# Designing a Small Binder for an Arginine-Rich Helical Surface

## The target and its site

The target is a DUF4890 domain-containing protein from a Flavobacteriales bacterium; the sequence used may be only one domain of it. It is unusually rich in lysine and arginine.

Target sequence: MHQRIRNLKFFSMKSLKIIAVVFFTSIGSLSFAGGNCEDKIRNKDIFTAEQVEMKIRHCESLKAPRKALRATFTAEQKAIKKDKSLTKKLKREKLRATFTAEQLAMKKEIRAKRKQNRAEFKKTLTPEQKTILKERRQARKMKQ

The binder is a 71-residue minibinder, a small helical protein.

Starting binder sequence: MSEKKKRVREELLKIRDNTGKPNRTTQDQVEKVLDKYGIPAAVQFDILTALDDGYEDIFDDMLDIIDQFNN

In silico complex, binder last:
């Protein structure tokens, strides 16, 4: 944040009201350098700008809880994740055996947030967009 | 229905155990399982949409969807 304090701390309630109104009506004021999140969006070509921004917001919203979960990992868990002698299956099994009740609860909250995000985005899809997605998935299968 | 879910769940777990991060091949494998057992189109759409997100732990979400769907 470019700190000028002038726009932050001593700005009156009037400034906050104006900013809130502009932010509420703004289509792209979710100011994020979310290049990583935006690059991950599949089928971006058929989505509206608002839908793309929603997907970016959803992706960004998962970063903090995932970081919090990673902060709870023990030295044992970190060693398992880095162990290149283990197959993917064995890593998964070993990690699963070590998760604490707190970590399991955090994982469940992350899944619930992902579920909420998918439901919110799905509500914005038009029947035409759903049809295009189905066709693209089916066309991919036929090339196999 | 619960037998169908059990078999679908078992096959999805096999795909998960052989997959790190989901990719194009993962989506094809999951679709084949869902088609094989006649999973409803709306449920398949939700599962495939979750797969598009590509999180390495997304199989947990797919299993939740399978566990939650009724009839």
């Amino acid at each position: 944040m470019h700190q000028r304090i002038r726009n932050l701390k001593f700005f009156s309630m009037k400034s906050l009201k104006i900013i809130a109104v502009v932010f509420f009506t703004s289509i792209g004021s979710l100011s994020f350098a979310g290049g990583n999140c935006e690059d991950k969006i599949r089928n971006k070509d058929i989505f509206t700008a608002e839908q793309v921004e929603m997907k970016i917001r959803h992706c960004e919203s998962l970063k903090a809880p995932r970081k919090a979960l990673r902060a709870t990992f023990t030295a044992e868990q970190k060693a398992i994740k880095k162990d290149k002698s283990l197959t993917k299956k064995l890593k998964r099994e070993k990690l699963r055996a070590t998760f604490t009740a707190e970590q399991l609860a955090m994982k469940k909250e992350i899944r619930a947030k992902r579920k909420q995000n998918r439901a919110e985005f799905k509500k914005t899809l038009t029947p035409e967009q759903k049809t295009i997605l189905k066709e693209r998935r089916q066309a991919r299968k036929m090339k196999q | 229905m619960s037998e169908k879910k059990k078999r679908v769940r078992e096959e999805l777990l096999k795909i998960r155990d052989n997959t790190g991060k989901p990719n194009r091949t993962t989506q094809d494998q999951v679709e084949k399982v869902l088609d094989k057992y006649g999973i409803p189109a709306a449920v398949q759409f939700d599962i495939l949409t979750a797969l598009d997100d590509g999180y390495e732990d997304i199989f947990d979400d797919m299993l939740d969807i399978i566990d939650q769907f009724n009839n």

The site lies mostly on target helices. Arg92, Arg111, Arg114, Arg118, Lys122, Arg137 and Lys141 make it strongly positive, while Leu62, Leu125 and Leu133 supply smaller greasy patches. The starting binder meets it with many acids, including Asp46, Asp52, Asp53, Asp57, Asp61 and Asp64, and with two aromatic residues, Phe45 and Tyr55. Structures and outcomes alike are computed, each verdict resting on how a model judged the predicted interface, and nothing here was measured.

Each mutant below was built on the best design so far, which changed only when a mutant was predicted to improve on it.

## Phe45 to Ala with Asp64 to Trp

Binding to the target was examined for the Phe45 to Ala, Asp64 to Trp variant, and the predicted result was a large loss relative to the best design so far, which was kept. On helix 3 of the binder, Phe45 had rested against the target's Leu125, Lys130, Leu133 and Lys134. Asp64, on helix 4, had formed a salt bridge with target Arg111. The mutant's own contacts could not be modelled dependably. A likely reason is that alanine is too small to fill the phenylalanine's place and tryptophan cannot replace an acid's charge, but the two effects were not separated.

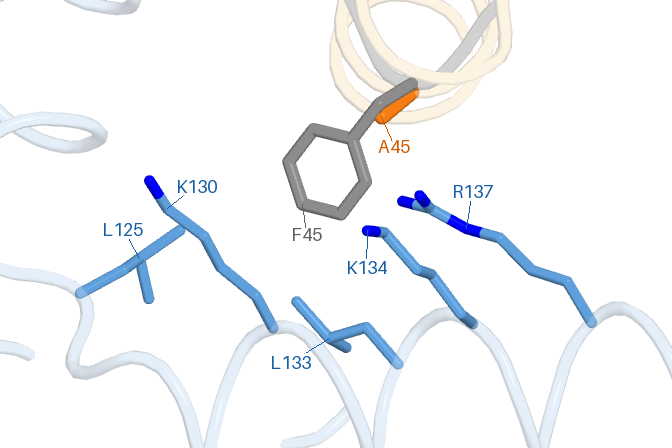
Phe45 to Ala, laid onto the earlier pose, with the old side chain in gray, the new one in orange and target residues Leu125, Lys130, Leu133, Lys134 and Arg137 in blue. Here and below, any dashes link polar atoms that lie close in one sampled model; only those that persist from model to model count as bonds in the text.

## Pro22 to Glu, Phe45 to Tyr and Tyr55 to Phe

Predicted engagement of the target by the variant carrying all three edits waned sharply, so the best design so far stood. Pro22, in a binder loop, had no lasting contact with the target. Phe45 sat among Leu125, Leu133 and two lysines, and Tyr55, in another loop, lay against target Leu62 and Arg114. No reliable placement was available for the new side chains. Tyrosine adds a polar hydroxyl at 45 and phenylalanine removes one at 55, so either swap may have upset a balance of greasy and polar surface; the trial cannot say which mattered.

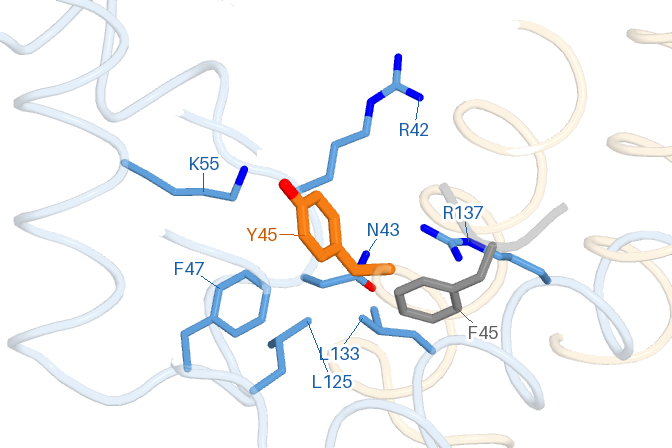
Phe45 to Tyr, laid onto the earlier pose, near target residues Arg42, Asn43, Phe47, Lys55, Leu125, Leu133 and Arg137.

## Asp52 to Ser, Glu56 to Thr and Asp61 to Gln

Asp52 to Ser, Glu56 to Thr and Asp61 to Gln together yielded a binder that, compared with the best design so far, was predicted to grip the target far less firmly. The edits were dropped. Asp52 had paired with target Arg42 and Arg137, and Asp61 with Arg114 and Arg118, while Glu56 had no steady partner. The mutant's contacts could not be assigned with confidence. All three edits removed negative charge facing a positive surface, which probably contributed to the loss.

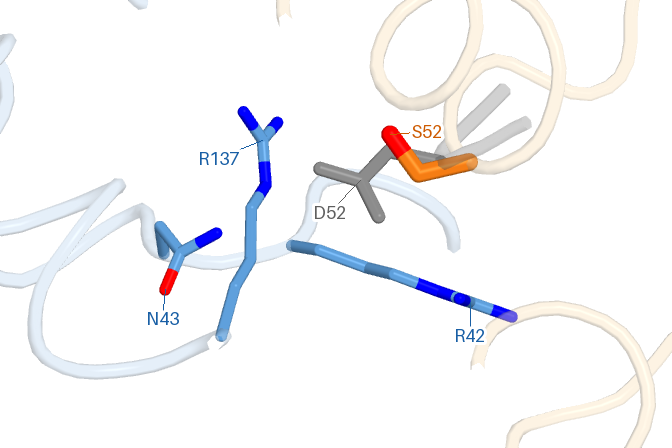
Asp52 to Ser, laid onto the earlier pose, near target residues Arg42, Asn43 and Arg137.

## Asp35 to Lys, Ala41 to Asp and Thr49 to Met

The next mutant combined Asp35 to Lys, Ala41 to Asp and Thr49 to Met. This binder was predicted to bind more strongly than the best design so far, and all three edits were carried forward. Lys35 gave up a salt bridge with target Lys141 and came near Arg137, a repulsive pairing. Asp41 touched nothing steadily. Thr49 had hydrogen-bonded to Arg137; Met49 instead lay against Arg118 and Lys122. Elsewhere, binder Asp60 gained a salt bridge with Lys107, while Asp52 lost its bridge to Arg137. Methionine's longer, greasy side chain may have helped by covering more of the target, though no edit was tested alone.

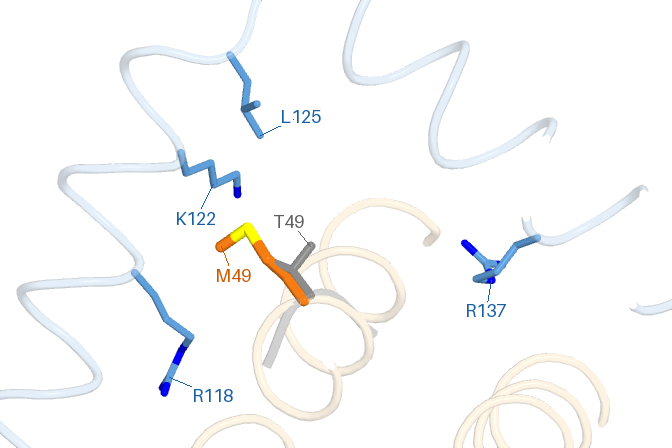
Thr49 to Met near target residues Arg118, Lys122, Leu125 and Arg137.

## Phe45 to Tyr with Asp61 to Lys

The binder bearing Phe45 to Tyr and Asp61 to Lys was predicted to stick to the target much worse than the best design so far, which remained in place. Phe45 now contacted Lys122, Leu125, Lys130 and Leu133 on the target, and Asp61 still bridged Arg114 and Arg118. The new contacts were not modelled reliably. Lysine at 61 would set positive charge against two arginines, a probable source of repulsion, but the tyrosine edit came with it and may share the blame.

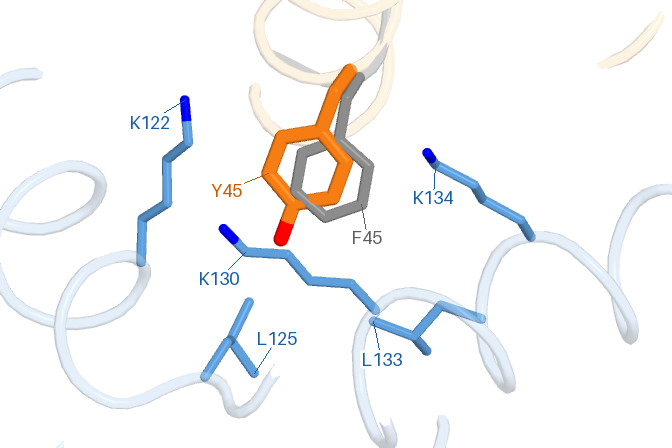
Phe45 to Tyr, laid onto the earlier pose, near target residues Lys122, Leu125, Lys130, Leu133 and Lys134.

## Thr19 to Trp, Lys35 to Val and Tyr55 to Gln

Binding was examined for the Thr19 to Trp, Lys35 to Val, Tyr55 to Gln variant, and the predicted result was a loss relative to the best design so far, which was retained. Position 19 kept its backbone hydrogen bond to target Arg92. Val35 escaped the lysine's repulsion and touched Lys141. Gln55, however, kept only Arg66, where the tyrosine had also covered Leu62 and Arg114. Binder Asp41 gained a salt bridge with Lys134, and Asp60 lost its bridge to Lys107. The smaller surface of glutamine, which lacks an aromatic ring, is a plausible reason for the decline.

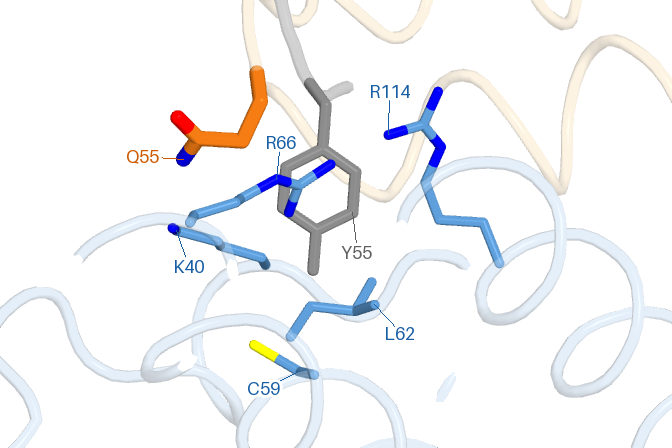
Tyr55 to Gln near target residues Lys40, Cys59, Leu62, Arg66 and Arg114.

## Glu31 to Lys, Asp52 to Ile and Asp53 to Gln

Predicted engagement by the Glu31 to Lys, Asp52 to Ile, Asp53 to Gln variant fell steeply, and none of the edits was kept. Glu31, on binder helix 2, had bridged target Arg137. On helix 3, Asp52 had lain against Arg42 and Asp53 had bridged Lys55. How the replacements sat could not be predicted confidently. Three acids were lost from a positive surface, one of them to a lysine, so weakened charge attraction is the likely common thread.

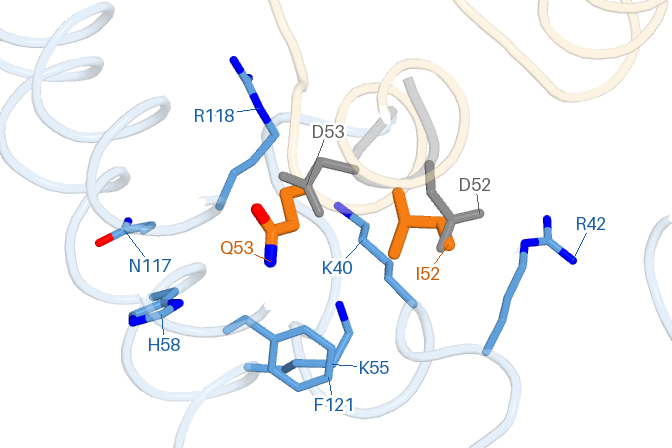
Asp53 to Gln and Asp52 to Ile, laid onto the earlier pose, near target residues Lys40, Arg42, Lys55, His58, Asn117, Arg118 and Phe121.

## Arg16 to Tyr with Phe45 to Tyr

Arg16 to Tyr and Phe45 to Tyr yielded a binder that, compared with the best design so far, was predicted to grip the target far less firmly; that earlier design was kept. Arg16, on binder helix 1, had made a backbone hydrogen bond to target Arg92 and rested on it, despite the like charges of Arg92 and Arg96. Tyr16 lay against Lys88 and Arg92 without the backbone bond. Tyr45 kept Lys122, Leu125 and Leu133 but lost Lys130, and binder Asp57 gained a bridge to Lys107. The tyrosine hydroxyl may suit the greasy pocket poorly, though the contacts alone do not account for so large a drop.

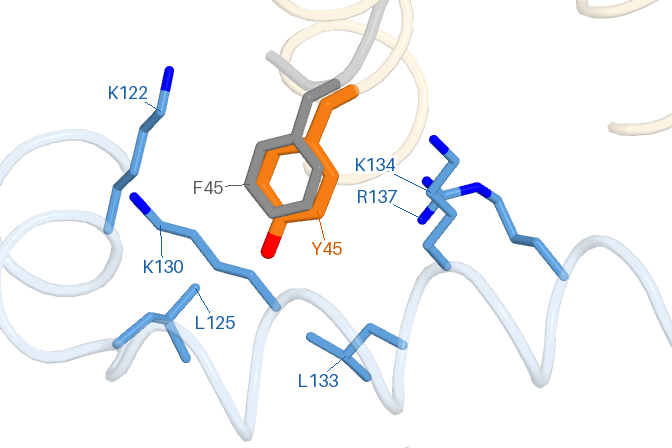
Phe45 to Tyr near target residues Lys122, Leu125, Lys130, Leu133, Lys134 and Arg137.

## Leu48 to Ala with Asp57 to Tyr

The mutant evaluated here carried Leu48 to Ala and Asp57 to Tyr. It was predicted to bind more weakly than the best design so far and was set aside. Leu48 had covered target Arg137, which Ala48 hardly reached. Asp57 had bridged Arg66 and Arg114; Tyr57 touched both and hydrogen-bonded to Arg66, but carried no charge. Backbone hydrogen bonds from binder residues 16 and 19 to Arg92 also disappeared, while Asp41 gained bridges to Lys134 and Arg137. Losing an acid between two arginines probably cost more than the tyrosine's contacts returned, with the smaller alanine a possible second cause.

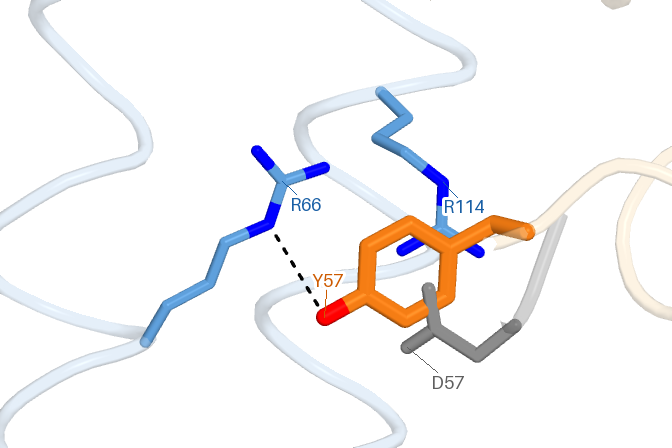
Asp57 to Tyr near target residues Arg66 and Arg114.

## Arg24 to Lys with Ile65 to Gln

The binder bearing Arg24 to Lys and Ile65 to Gln was predicted to stick to the target much worse than the best design so far, so neither edit was adopted. Arg24, on helix 2, had lain against target Arg140 despite their matching charges; Lys24 made no steady contact. Position 65 grazed Arg118 both before and after. Binder Asp53 gained a salt bridge with Arg118, but Asp60 lost its bridge to Lys107. Arginine's larger head group may have offered contact that lysine could not, yet these modest changes leave the size of the loss unexplained.

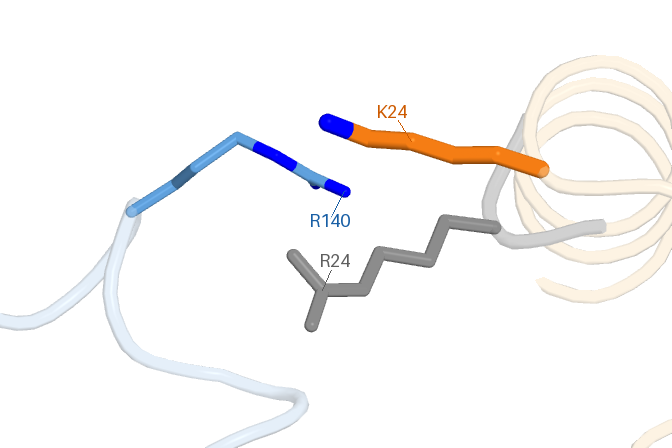
Arg24 to Lys near target residue Arg140.

## Asp46 to His with Ala50 to Phe

Binding was examined for the Asp46 to His, Ala50 to Phe variant, and the predicted result was a large loss relative to the best design so far, which stayed unchanged. Asp46 had bridged target Lys122. His46 touched Lys122 and Arg118 and hydrogen-bonded to the latter, but the salt bridge was gone. Phe50 still lay against Arg118, as the alanine had. Around them, binder Asp52 left Arg42, Tyr55 left Leu62, and Asp57 lost its bridge to Arg66. The bulk of phenylalanine may have disturbed these neighbors, although the histidine could equally be involved.

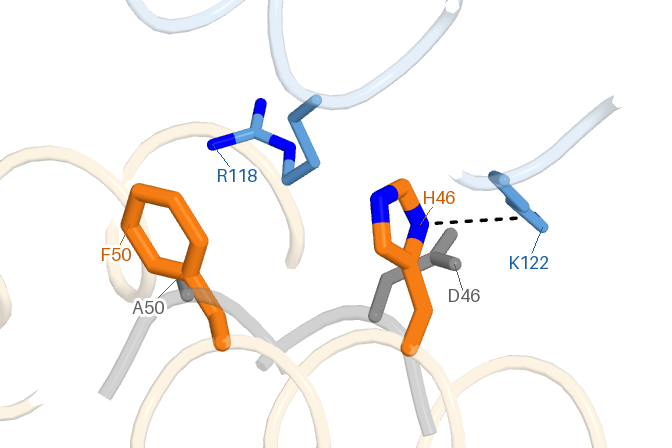
Asp46 to His and Ala50 to Phe near target residues Arg118 and Lys122.

## Glu31 to Lys with Asp61 to Leu

Predicted engagement of the target by the Glu31 to Lys, Asp61 to Leu variant dropped heavily, and the best design so far was left as it was. Glu31 had bridged target Arg137, and Asp61 had bridged Arg114 and Arg118 while resting against Arg111. The mutant's interface could not be placed reliably. Lysine reverses the charge at 31 and leucine erases it at 61, so lost attraction to the arginines is the simplest inference.

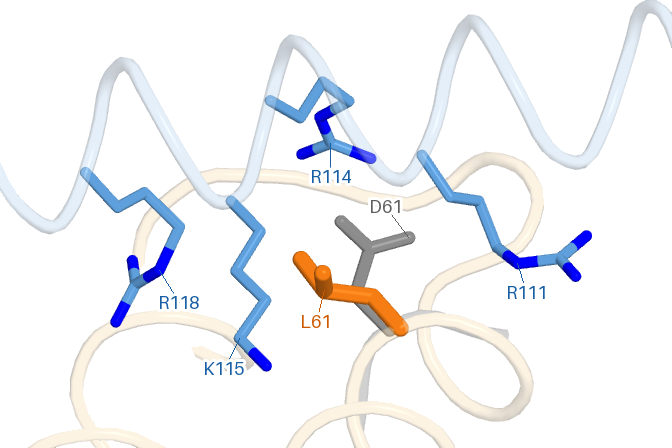
Asp61 to Leu near target residues Arg111, Arg114, Lys115 and Arg118.

## Lys35 to Asp with Phe69 to Tyr

Lys35 to Asp and Phe69 to Tyr yielded a binder that, compared with the best design so far, was predicted to grip the target more firmly. Both edits were carried forward, returning position 35 to its starting residue. Lys35 had sat near target Arg137 with matching charge; Asp35 bridged Lys141. Position 69, near the binder's end, had no steady target contact either way. Binder Asp41 gained a bridge to Lys134, whereas Asp57 lost Arg66 and Asp60 lost Lys107. Replacing repulsion with attraction at 35 is the likeliest reason, though the tyrosine was not tested separately.

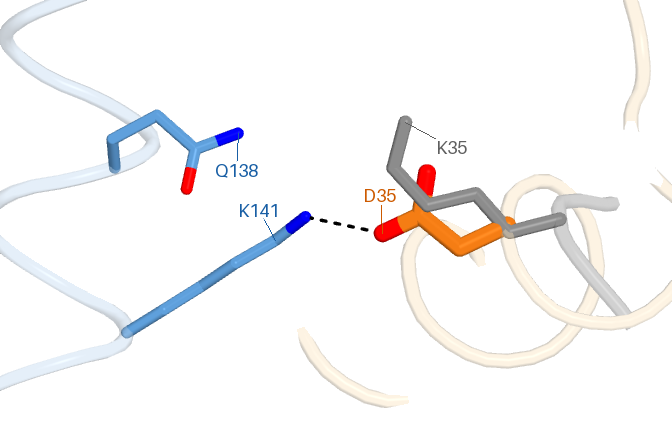
Lys35 to Asp near target residues Gln138 and Lys141.

## Arg16 to Glu, Met49 to Glu and Asp61 to Glu

Arg16 to Glu, Met49 to Glu and Asp61 to Glu were evaluated together. This binder was predicted to bind far more weakly than the best design so far, which was kept. Arg16 had held target Arg92 through its backbone, Met49 had covered Arg118 and Lys122, and Asp61 had bridged Arg114 and Arg118. No trustworthy contacts were available for the glutamates. Because all three could attract a positive surface, charge does not explain the loss. Extra acid was evidently not enough in this combination, and the cause remains open.

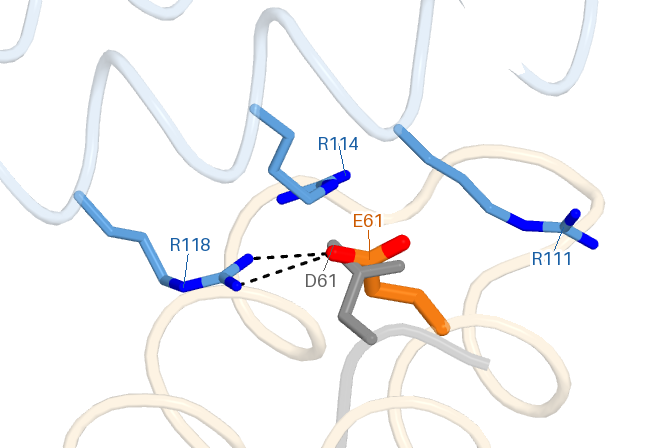
Asp61 to Glu near target residues Arg111, Arg114 and Arg118.

## Asp28 to Tyr, Tyr55 to Trp and Asp64 to Leu

The binder bearing Asp28 to Tyr, Tyr55 to Trp and Asp64 to Leu was predicted to stick to the target much worse than the best design so far, and the edits were discarded. Tyr28 stayed against target Gln144 but lost the aspartate's hydrogen bond. Trp55 lost steady contact with Leu62, Arg66 and Arg114, and Leu64 lost the salt bridge to Arg111. Binder Asp57 also let go of Arg114. Tryptophan's greater size may not have fitted where tyrosine had, but the missing acid at 64 is an equally reasonable suspect.

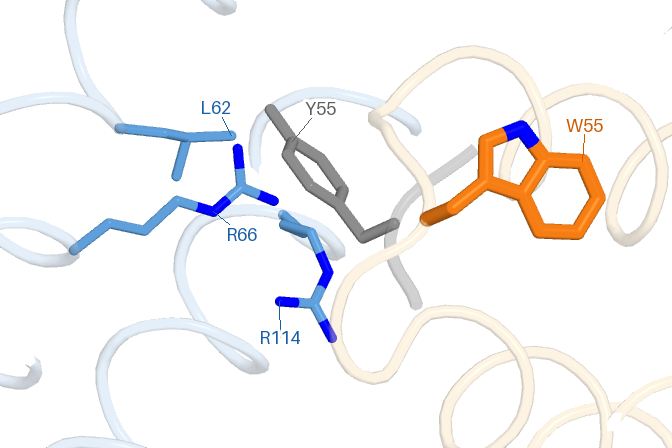
Tyr55 to Trp near target residues Leu62, Arg66 and Arg114.

## Gly20 to Tyr with Asp53 to Glu

Binding was examined for the Gly20 to Tyr, Asp53 to Glu variant, and the predicted result was near parity with the best design so far, which was not replaced. Tyr20 lay against target Lys88, which the glycine had only grazed. Glu53 kept both the contact and the salt bridge that Asp53 had made with Arg118. Elsewhere, Glu31 switched its bridge from Arg140 to Arg137, and Asp60 gained one to Lys107 while Asp57 lost its backbone bond to Arg114. Glutamate preserves the negative charge, which probably explains why position 53 tolerated it.

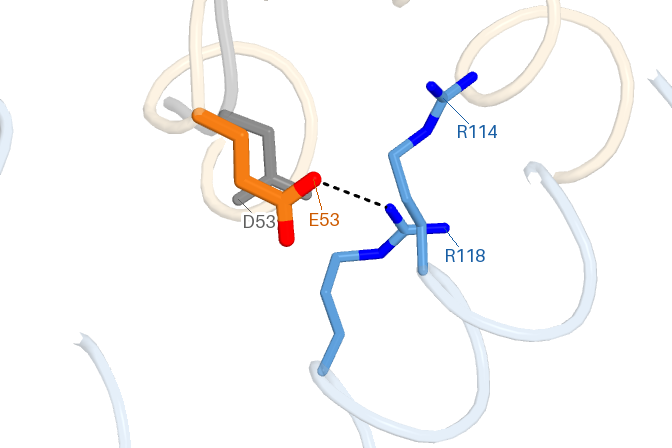
Asp53 to Glu near target residues Arg114 and Arg118.

## Met49 to Ser with Tyr55 to Phe

Predicted engagement of the target by the Met49 to Ser, Tyr55 to Phe variant weakened greatly, and the best design so far was retained. Met49 had covered target Arg118 and Lys122; Ser49 only skimmed Arg118. Phe55 kept the tyrosine's contacts with Leu62, Arg66 and Arg114. Binder Asp17 lost its bridge to Arg92, and Phe45 drew away from Lys130. The short, polar serine is the clearer candidate for the loss, though removal of the tyrosine hydroxyl cannot be excluded.

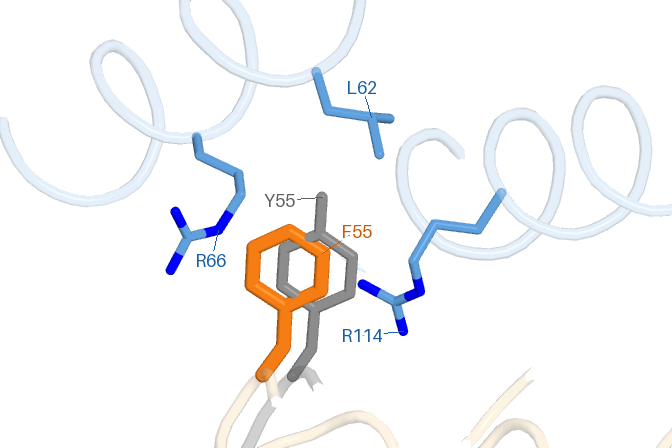
Tyr55 to Phe near target residues Leu62, Arg66 and Arg114.

## The final design

The best design overall was the mutant that restored Asp35 and introduced Tyr69. It differed from the starting binder at three positions, Asp41, Met49 and Tyr69, and was predicted to bind better than that start.

Final binder sequence: MSEKKKRVREELLKIRDNTGKPNRTTQDQVEKVLDKYGIPDAVQFDILMALDDGYEDIFDDMLDIIDQYNN

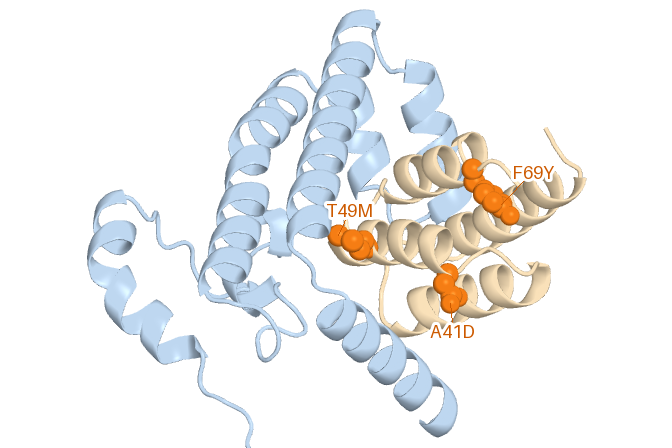
The whole final complex, with the target in pale blue, the binder in pale orange and the side chains that differ from the start shown as orange spheres.

## What this target wants from a binder

The predictions favor a binder that answers this positive surface with well-placed acids. Asp61, facing Arg114 and Arg118, is the most tested: glutamine, lysine, leucine and even glutamate all appeared in much weaker mutants, so both its charge and its size may matter, although other edits were always present. Asp52 by Arg42, Asp46 by Lys122, Asp57 by Arg114 and Asp64 by Arg111 also look worth keeping. So does Glu31, near Arg137 and Arg140. At 53 an acid seems to be the need, since glutamate was tolerated beside Arg118. At 35, aspartate is favored over lysine.

Between the charges, the interface seems to want a few well-fitted contacts. Phenylalanine at 45 suits the patch around Leu125 and Leu133; alanine and tyrosine there both accompanied large losses. Tyrosine at 55 suits Leu62, Arg66 and Arg114 better than glutamine, tryptophan or phenylalanine appeared to, with the phenylalanine verdict the least certain. Methionine at 49 is favored for covering Arg118 and Lys122, and leucine at 48 for covering Arg137.

Binder positives are not always harmful: Arg16 and Arg24 lie beside target arginines, and mutants that replaced them fared worse, though never with those edits alone. What the predictions advise against is placing lysine where an acid meets arginine, trimming the greasy contacts, or assuming that any added acid will help.